The surface that the binder covers is mostly helical, with one short loop at its edge. Prolines and a valine give it a greasy center, serines and a histidine add polar groups beside that, and arginines and a lysine make much of the rim basic, with a few acidic residues among them. It belongs to a carboxymuconolactone decarboxylase family protein from Streptomyces, and the sequence here may be one domain of it. The binder is an antibody Fv, with a heavy chain (HC) and a light chain (LC). Everything below, structures and changes in binding alike, is computed; none of it is measured.

Target sequence: MRAAHKLAVPASRHPRFRLRSRLAAPGLTLRERRIITVACVALDDSPVPLQSHVTAALHSGDIAKEEMDEIVLHFAAYYGFAKGEALADAVERAWSKRPD
Starting antibody, the first reference: VH: DVQLQESGPSLVKPSQTLSLTCSVTGDSGKVELISWIRKFPGNRLEYMGYVTSKGKTGYNPSLKSRISITRDTSKNQYYLDLNSVTTEDTATYYCANLEMDYWGQGTLVTVSA VL: DIVLTQSPATLSVTPGNSVSLSCRASQSVEDALHWYQQKSHESPRLLIKYASILESGIPSRFSGSGSGTDFTLSINSVETEDFGMYFCQQTLTEPVTFGGGTKLEIK

The predicted pose of the binder on its target:
């Protein structure tokens, strides 16, 4: 049963999720959105976007290295060591290549 | 440092499969993944897809399941197969690492009858 | 797919002058925008990563700026070895995409 995919209605036409794309809602800061995005991309297991989002978060200063390390531990507790190690590796790679 | 080098035929006939090899040397060949990129005549670059050291793949939807990227970890080699080629697949093909700071020299593949 | 539009398509410059190359994204790529140089018969060479970080070994006359959708590569005092193609690339969203390029040529 899990092998079958039904055609989904695009978000732009969905009654609940049809939002004007990238509206910055005032309820979440850009930092909070970055944290959510890092977790989503880490779960999706897409290595190039994962590296980019992690590096952007650290480079911008929106997420500190220490906070990123806590995100890794938290994520691994829910989704396991394989995905957690991938996220940790992306964090260490971004940090080792930081200017300064 | 990592060194990358593409190899394979320079001429492929339409409807055949284009097969290329990326050989990884230096620094024990420790790459997280290899990407394939091609440059068409007219200087347009297209990211084709990747394979990770653990065998996970991701492909550009524009290639519509014509593409397969594989690896042989014992040889430190990564492979590109592109099925059912046409003259529009004529391009210079490159392999690159995860962050694309290391690229192979590129290999020109011409698709011609 | 995120479309990256580079302008101008061709830029003619006398060595010693400074230039700026533009890359505009169809939607925000945050700072996951990278710049490459490619000379005839060579592979692409990474110049700038994450909009503004100079790659090791690249001359300091190269710099990058911008975020979101609007990015600039600047070359201060162009040298003869700088002529060739310049490409921007985004890595925020799959598929990875490249701009159409700017050709920098001698005036």
């Amino acid at each position: 049963m899990r092998a079958a995919h039904k055609l989904a209605v695009p978000a732009s036409r969905h009654p609940r999720f049809r939002l004007r794309s990238r509206l910055a809602a005032p309820g979440l800061t850009l930092r909070e959105r970055r944290i959510i995005t890092v977790a989503c991309v880490a779960l999706d297991d897409s290595p190039v976007p994962l590296q980019s989002h992690v590096t952007a978060a650290l480079h911008s200063g929106d997420i500190a290295k220490e906070e990123m390390d806590e995100i890794v531990l938290h994520f691994a507790a829910y989704y396991g060591f394989a995905k957690g190690e991938a996220l940790a590796d992306a964090v260490e790679r971004a940090w080792s290549k930081r200017p300064d | 440092d990592v060194q990358l080098q593409e190899s394979g035929p320079s001429l492929v006939k339409p409807s055949q499969t284009l097969s290329l090899t990326c050989s990884v040397t230096g620094d024990s060949g420790k790459v997280e993944l290899i990407s394939w990129i091609r440059k068409f005549p007219g200087n347009r670059l297209e990211y084709m897809g990747y394979v990770t050291s653990k065998g996970k793949t991701g492909y550009n939807p524009s290639l519509k399941s014509r593409i397969s990227i594989t690896r042989d970890t014992s040889k430190n080699q990564y492979y590109l197969d592109l099925n059912s080629v046409t003259t529009e697949d004529t391009a210079t093909y490159y392999c690159a690492n995860l962050e694309m700071d290391y690229w192979g020299q590129g290999t020109l593949v011409t698709v011609s009858a | 797919d995120i479309v990256l539009t580079q302008s101008p398509a061709t830029l003619s410059v006398t060595p010693g002058n400074s230039v700026s190359l533009s890359c505009r994204a169809s939607q925000s790529v945050e700072d996951a925008l990278h710049w490459y140089q490619q000379k005839s018969h060579e592979s692409p060479r990474l110049l700038i990563k994450y909009a503004s970080i100079l790659e090791s070994g690249i001359p300091s006359r190269f710099s990058g700026s911008g975020s979101g959708t609007d990015f600039t590569l600047s070359i201060n005092s162009v040298e003869t070895e700088d002529f060739g193609m310049y490409f921007c690339q985004q890595t925020l969203t799959e598929p990875v995409t490249f701009g159409g390029g700017t050709k920098l040529e001698i005036k």

Residues are numbered sequentially along each chain as shown, so the numbers may differ from standard antibody schemes.

In the starting model, HC L33 and Y50 rest against the target's P47, and HC L98 reaches V48 and R93. HC K56 hydrogen-bonds to the backbone of D45. Around the rim, HC E32 pairs with R93, HC E99 and D101 with K97, and LC E30 with R34. LC T91 and V96 touch V48, LC Y50 touches T55, and the backbone of LC L92 hydrogen-bonds to H53.

The first variant carries E to Y at position 32 of HC, in CDR-H1, and M to D at position 100 of HC, in CDR-H3. Predicted binding is weaker than the reference, which stays as it is. Y32 still touches the target's R93 but gives up the salt bridge E32 makes there. D100 gains a salt bridge with K97, where M100 has no steady contact. The pose also shifts, and L33 and L98 lose their contacts with P47, V48 and R93. The new charge pair probably doesn't repay that lost nonpolar contact.

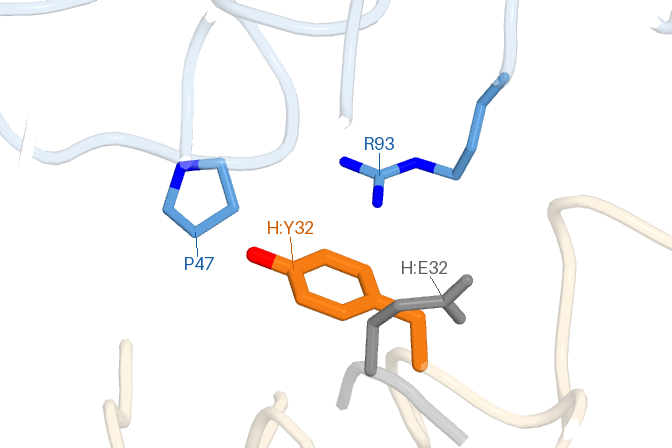
HC E32Y, with the old side chain in gray, the new one in orange and the target's P47 and R93 in blue. Only one of the repeated predictions is pictured each time, with dashes for its possible hydrogen bonds; a bond that most other predictions lack is treated as absent in the text.

The next variant combines E to S at position 99 of HC, in CDR-H3, with L to F at position 92 of LC, in CDR-L3. The calculation puts it level with the reference, which is kept. S99 is too short and uncharged to hold the target's K97 as E99 does, and the neighboring D101 loses its salt bridge with K97 too. F92 keeps both the backbone hydrogen bond and the side-chain contact with H53. LC D31 now pairs with R34, which may offset part of the charge lost at K97.

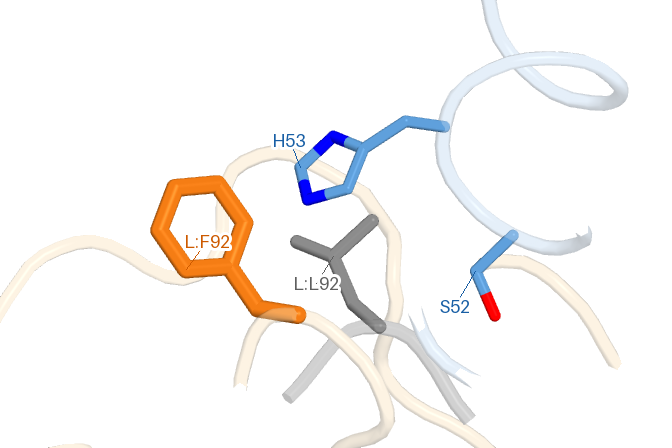
LC L92F beside the target's S52 and H53.

Another variant has L to W at position 33 of HC, in CDR-H1, and Q to W at position 27 of LC, in CDR-L1. It is disfavored by the calculation, and the reference stands. W33 covers the target's P47, as L33 does, and extends to V48. W27 touches A11, where Q27 has no steady contact. Yet the pose shifts, and HC L98 loses V48. The added bulk may force that shift, so more contact at one residue need not mean a better interface, though the pair can't say which tryptophan matters more.

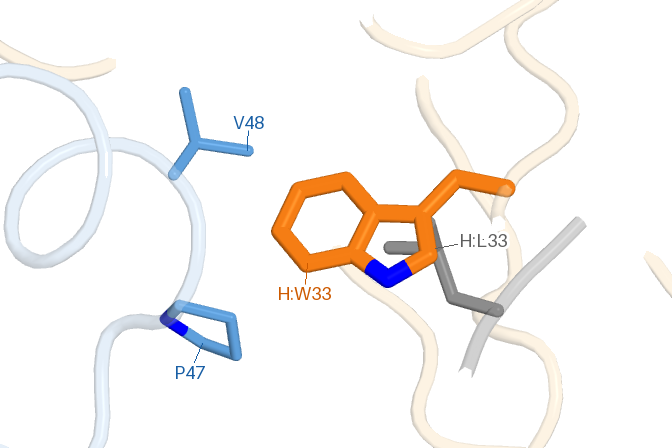
HC L33W beside the target's P47 and V48.

Two LC mutations come next: A to H at position 32, in CDR-L1, and T to V at position 91, in CDR-L3. Together they are expected to help, and both are carried into the new reference. A32 makes almost no contact, while H32 hydrogen-bonds to the target's S52 and also lies against H53. V91 gives up T91's hydrogen bonds to S52 but still touches both V48 and S52. A purely nonpolar side chain plausibly suits V48 better, but the gain belongs to the pair. Salt bridges from HC D101 to K97 and from LC E30 to R34 are lost, and one from HC K54 to E85 appears.

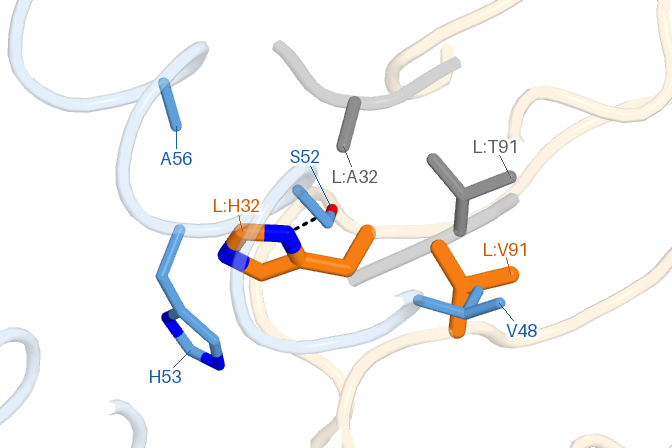
LC T91V and A32H beside the target's V48, S52, H53 and A56.

Against this reference, one variant pairs L to N at position 98 of HC, in CDR-H3, with H to S at position 32 of LC, in CDR-L1. Predicted binding is far weaker, and neither mutation is kept. In the reference, L98 touches the target's P47, V48, Q51 and R93, while H32 contacts S52 and H53. The model of the variant is too uncertain to read contacts from at either position. A polar N is a poor replacement for L in a largely nonpolar spot, and S is much smaller than H, so either change could contribute.

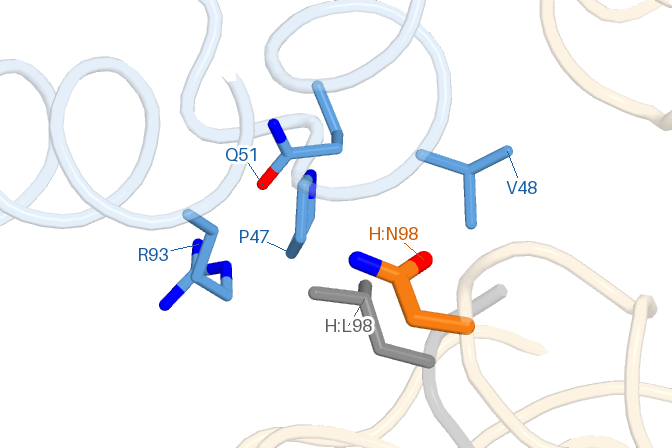
HC L98N beside the target's P47, V48, Q51 and R93.

The following variant has Y to F at position 50 of HC, in CDR-H2, and V to F at position 96 of LC, in CDR-L3. It is strongly disfavored by the calculation, so the reference doesn't change. F50 still rests on the target's P47, without the tyrosine's hydroxyl. F96 keeps V48 and adds P49, but LC V91 loses V48 and the backbone of LC L92 loses its hydrogen bond to H53. The larger ring at 96 may crowd its neighbors, though the data don't separate it from the change at HC 50.

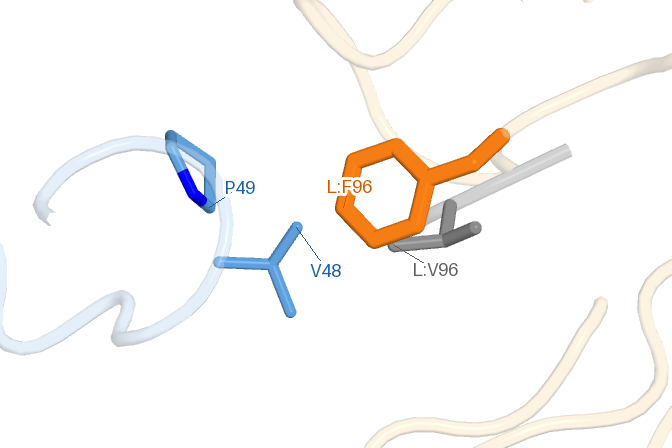
LC V96F beside the target's V48 and P49.

T to D at position 52 of HC, in CDR-H2, is tried with D to Q at position 31 of LC, in CDR-L1. Predicted binding is essentially unchanged, and the reference is retained. Neither original residue does much: T52 only grazes the target's P47 and D31 only grazes A56. D52 finds no steady partner, and Q31 makes slight contact with R34. Elsewhere, HC K56 gains a salt bridge with D45 and LC E94 a hydrogen bond to S46. Little contact is at stake at either mutated position, which fits the flat result.

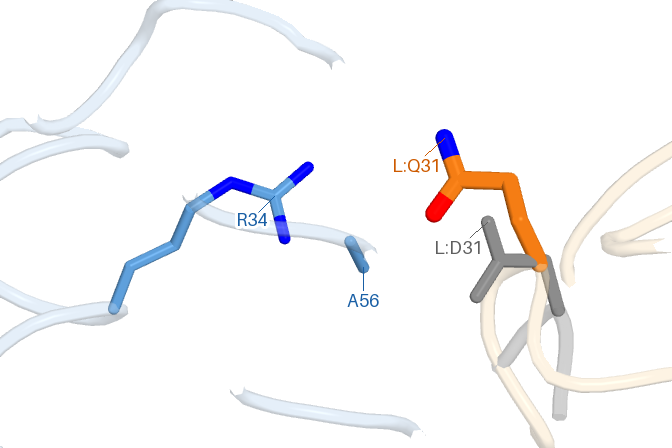
LC D31Q beside the target's R34 and A56.

A single mutation follows, V to N at position 91 of LC, in CDR-L3. It is expected to hurt badly, and V91 stays in the reference. V91 touches the target's V48 and S52; N91 hydrogen-bonds to S52 but no longer covers V48. LC V96 loses V48 as well. With only one mutation present, the predicted loss can be assigned to it, and the likely reason is that a polar amide is a poor match for the valine, even with a hydrogen bond gained next door.

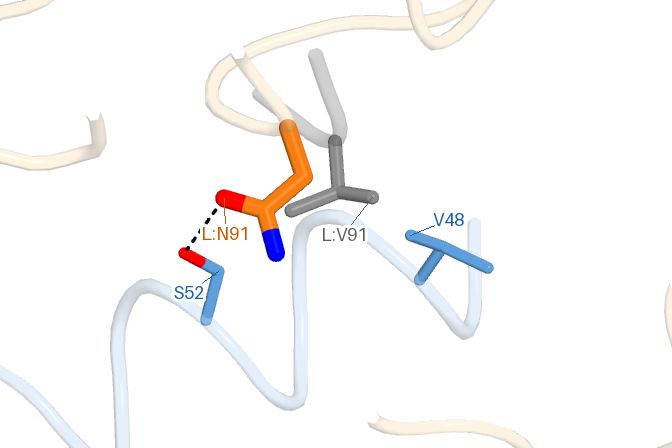
LC V91N beside the target's V48 and S52.

The next variant brings E to K at position 32 of HC, in CDR-H1, and H to I at position 32 of LC, in CDR-L1. The calculation sees no real difference from the reference, which remains. K32 loses E32's salt bridge with the target's R93 and hardly meets it, as expected for two positive charges. I32 drops H32's hydrogen bond to S52 but still touches S52 and H53, and adds A56. HC K56 also gains a salt bridge with D45, so losses and gains may roughly cancel.

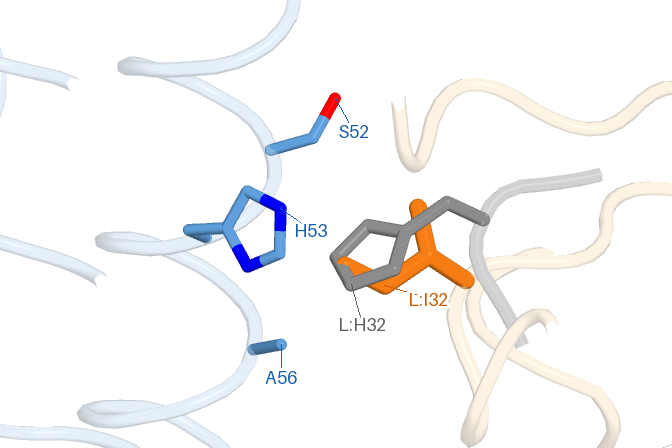
LC H32I beside the target's S52, H53 and A56.

E to I at position 99 of HC, in CDR-H3, is now joined by E to D at position 30 of LC, in CDR-L1. Predicted binding is weaker, and the reference is unchanged. I99 still touches the target's K97 but can't form the salt bridge that E99 makes, and contact with Q51 goes too. D30 picks up a salt bridge with R22, where E30 only brushes H53. An uncharged side chain facing a lysine is a plausible weakness, but the two mutations aren't separated.

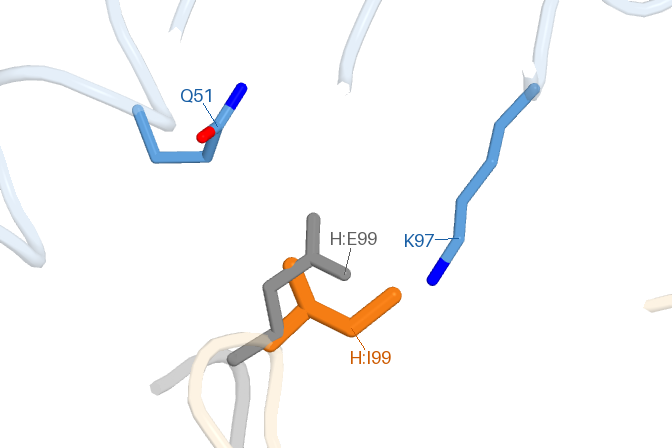
HC E99I beside the target's Q51 and K97.

Two more LC mutations are paired: Y to D at position 50, in CDR-L2, and V to I at position 91, in CDR-L3. Predicted binding falls sharply, and the reference keeps Y50 and V91. Y50 lies over the target's S52 and T55, whereas D50 keeps only a hydrogen bond to S52. I91 retains V91's contacts with V48 and S52, but LC V96 loses V48. The loss of the aromatic surface at 50 probably costs something; how much I91 adds to the damage is unresolved.

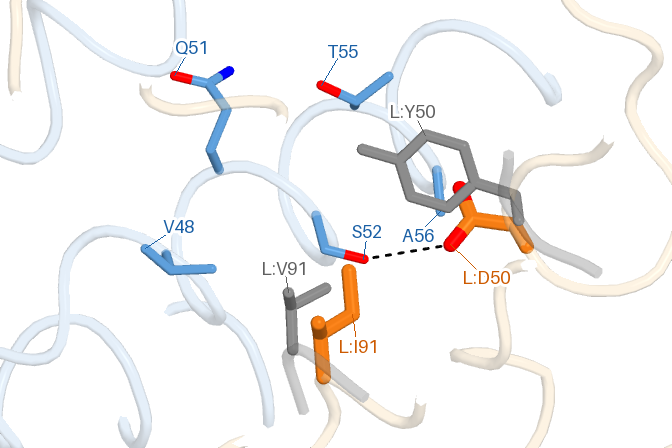
LC Y50D and V91I beside the target's V48, Q51, S52, T55 and A56.

This variant changes position 50 in both chains, each in the second CDR: Y to H in HC and Y to P in LC. It is disfavored by the calculation and isn't carried forward. HC H50 still touches the target's P47, as the tyrosine does. LC P50 has no steady contact, so S52 and T55 lose their aromatic cover. HC K56 gains a salt bridge with D45, while LC K49 sits near K97, a repulsive pairing. The lost contact at LC 50 is the clearest likely cost.

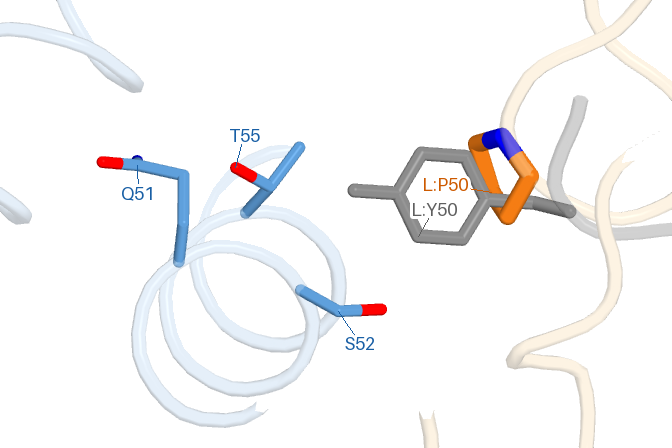
LC Y50P beside the target's Q51, S52 and T55.

V to I at position 91 of LC returns, this time with T to Y at position 93, also in CDR-L3. The pair is expected to hurt a great deal, and the reference stands. I91 again keeps the target's V48 and S52. Y93 reaches H5, whereas T93 only skims P49. Meanwhile, LC L92 loses its backbone hydrogen bond to H53 and LC V96 loses V48. Extra bulk in this loop may disturb its neighbors, but neither mutation can be blamed alone.

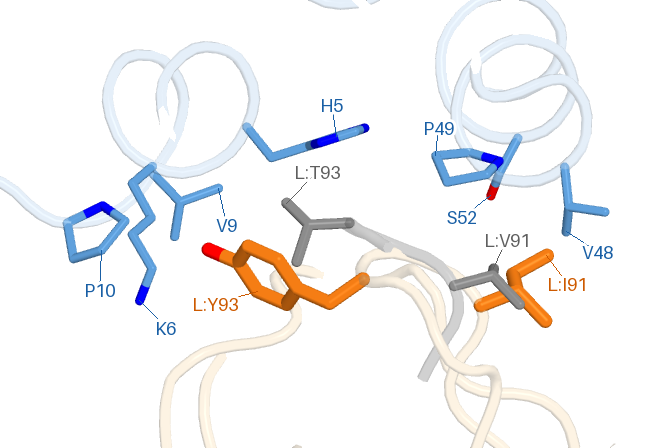
LC V91I and T93Y beside the target's H5, K6, V9, P10, V48, P49 and S52.

Next, LC takes Y to A at position 50, in CDR-L2, and L to I at position 92, in CDR-L3. Predicted binding is about equal to the reference, which is kept. A50 is too small to maintain Y50's contact with the target's S52 and T55. I92 preserves both the backbone hydrogen bond and the side-chain contact with H53. The contacts alone don't explain why losing the tyrosine brings no net penalty here.

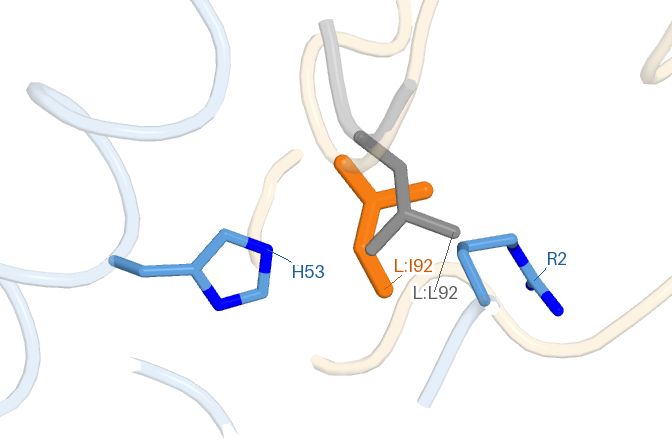
LC L92I beside the target's R2 and H53.

L to A at position 92 of LC, in CDR-L3, is tested alone. Predicted binding is stronger, and A92 enters the reference. The backbone hydrogen bond to the target's H53 remains, but the side-chain contact L92 makes with H53 disappears. HC K54 also loses its salt bridge with E85, and HC E99 its contact with K97. The listed contacts therefore don't explain the gain; they show only that the larger side chain isn't needed for the backbone bond.

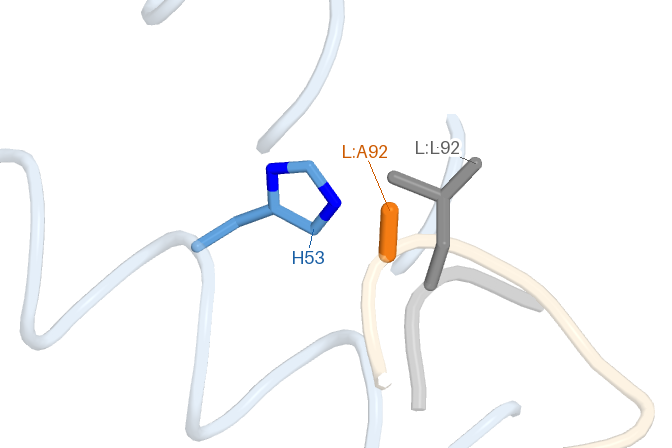
LC L92A beside the target's H53.

With A92 in place, Y to F at position 50 of LC, in CDR-L2, is combined with E to D at position 94, in CDR-L3. The pair is favored by the calculation, and both mutations join the reference. F50 keeps Y50's contacts with the target's S52, T55 and A56 without the hydroxyl. E94 touches S46 and P49 but sits near D44, another negative charge. D94 hydrogen-bonds to S46 and still touches P49. Easing that repulsion may help, though F50 could account for some of the gain.

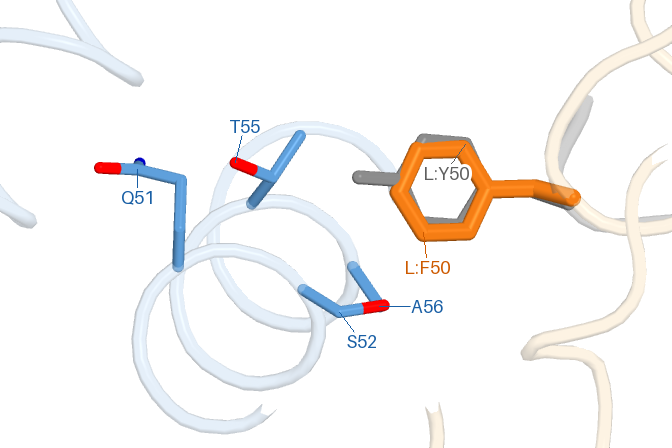
LC Y50F beside the target's Q51, S52, T55 and A56.

The pair E to Y at position 32 and M to D at position 100 of HC is tried again, now in this changed background. Predicted binding is about the same as the reference, so neither mutation is adopted. Here E32 touches the target's R93 without a salt bridge, and Y32 does likewise. D100 again pairs with K97, while L98 loses V48, Q51 and R93. With no salt bridge to give up at R93, the swap may simply cost less than before.

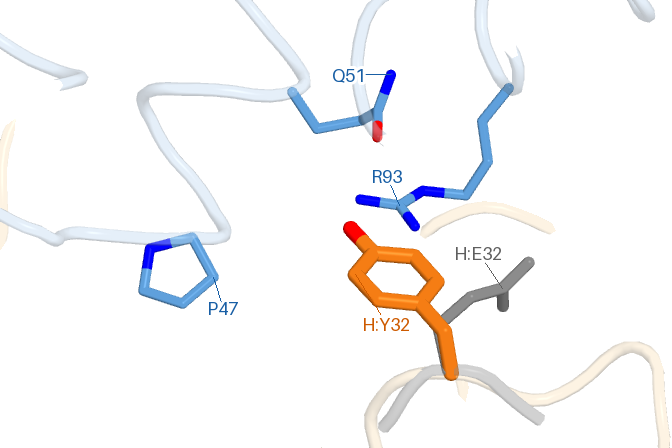
HC E32Y beside the target's P47, Q51 and R93.

The best design overall is therefore the reference with A32H, Y50F, T91V, L92A and E94D in LC and the starting HC intact. Its predicted binding is far stronger than that of the starting antibody.

Best design: VH: DVQLQESGPSLVKPSQTLSLTCSVTGDSGKVELISWIRKFPGNRLEYMGYVTSKGKTGYNPSLKSRISITRDTSKNQYYLDLNSVTTEDTATYYCANLEMDYWGQGTLVTVSA VL: DIVLTQSPATLSVTPGNSVSLSCRASQSVEDHLHWYQQKSHESPRLLIKFASILESGIPSRFSGSGSGTDFTLSINSVETEDFGMYFCQQVATDPVTFGGGTKLEIK

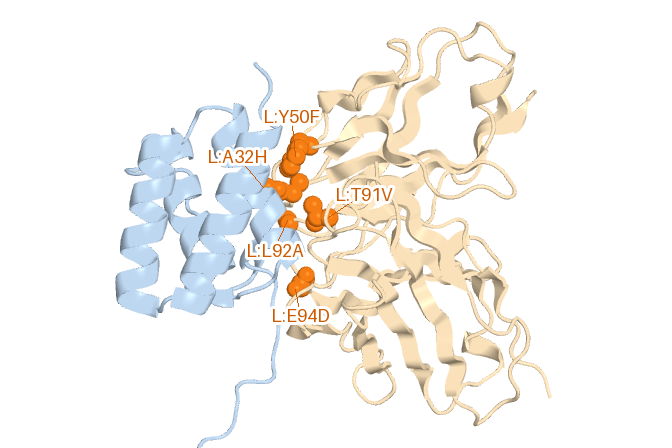
The whole complex, target in pale blue and binder in pale orange, with the side chains that differ from the start shown as orange spheres.

What this target wants, as far as the predictions go, is a compact nonpolar center with fitted polar and charged contacts around it. The clearest position is LC 91: V is favored facing V48 and S52, N alone is strongly disfavored, and I appears only in two pairs that both do badly. At LC 92 the predictions favor a small A, while F and I are neutral in pairs; the backbone bond to H53 survives all three.

Other lessons carry more doubt, because mutations came together. LC 50 seems to suit a flat aromatic over S52, T55 and A56; D and P fare poorly in their pairs, yet A is tolerated in its own. LC 32 favors H near S52 and H53, with I apparently acceptable, and LC 94 favors a short acid beside S46. In HC, keeping L at 33 and 98 and Y at 50 is the safer choice around P47 and V48, as is V at LC 96. An acid at HC 99 suits K97, but S there is neutral in its pair, so that salt bridge isn't clearly essential. HC 32 tolerates several side chains near R93, depending on the background.

The predictions advise against polar groups facing V48 and extra bulk in the packed center, and against judging a mutation by its new contacts alone: several variants gain a salt bridge or a hydrogen bond and are still predicted to bind more weakly.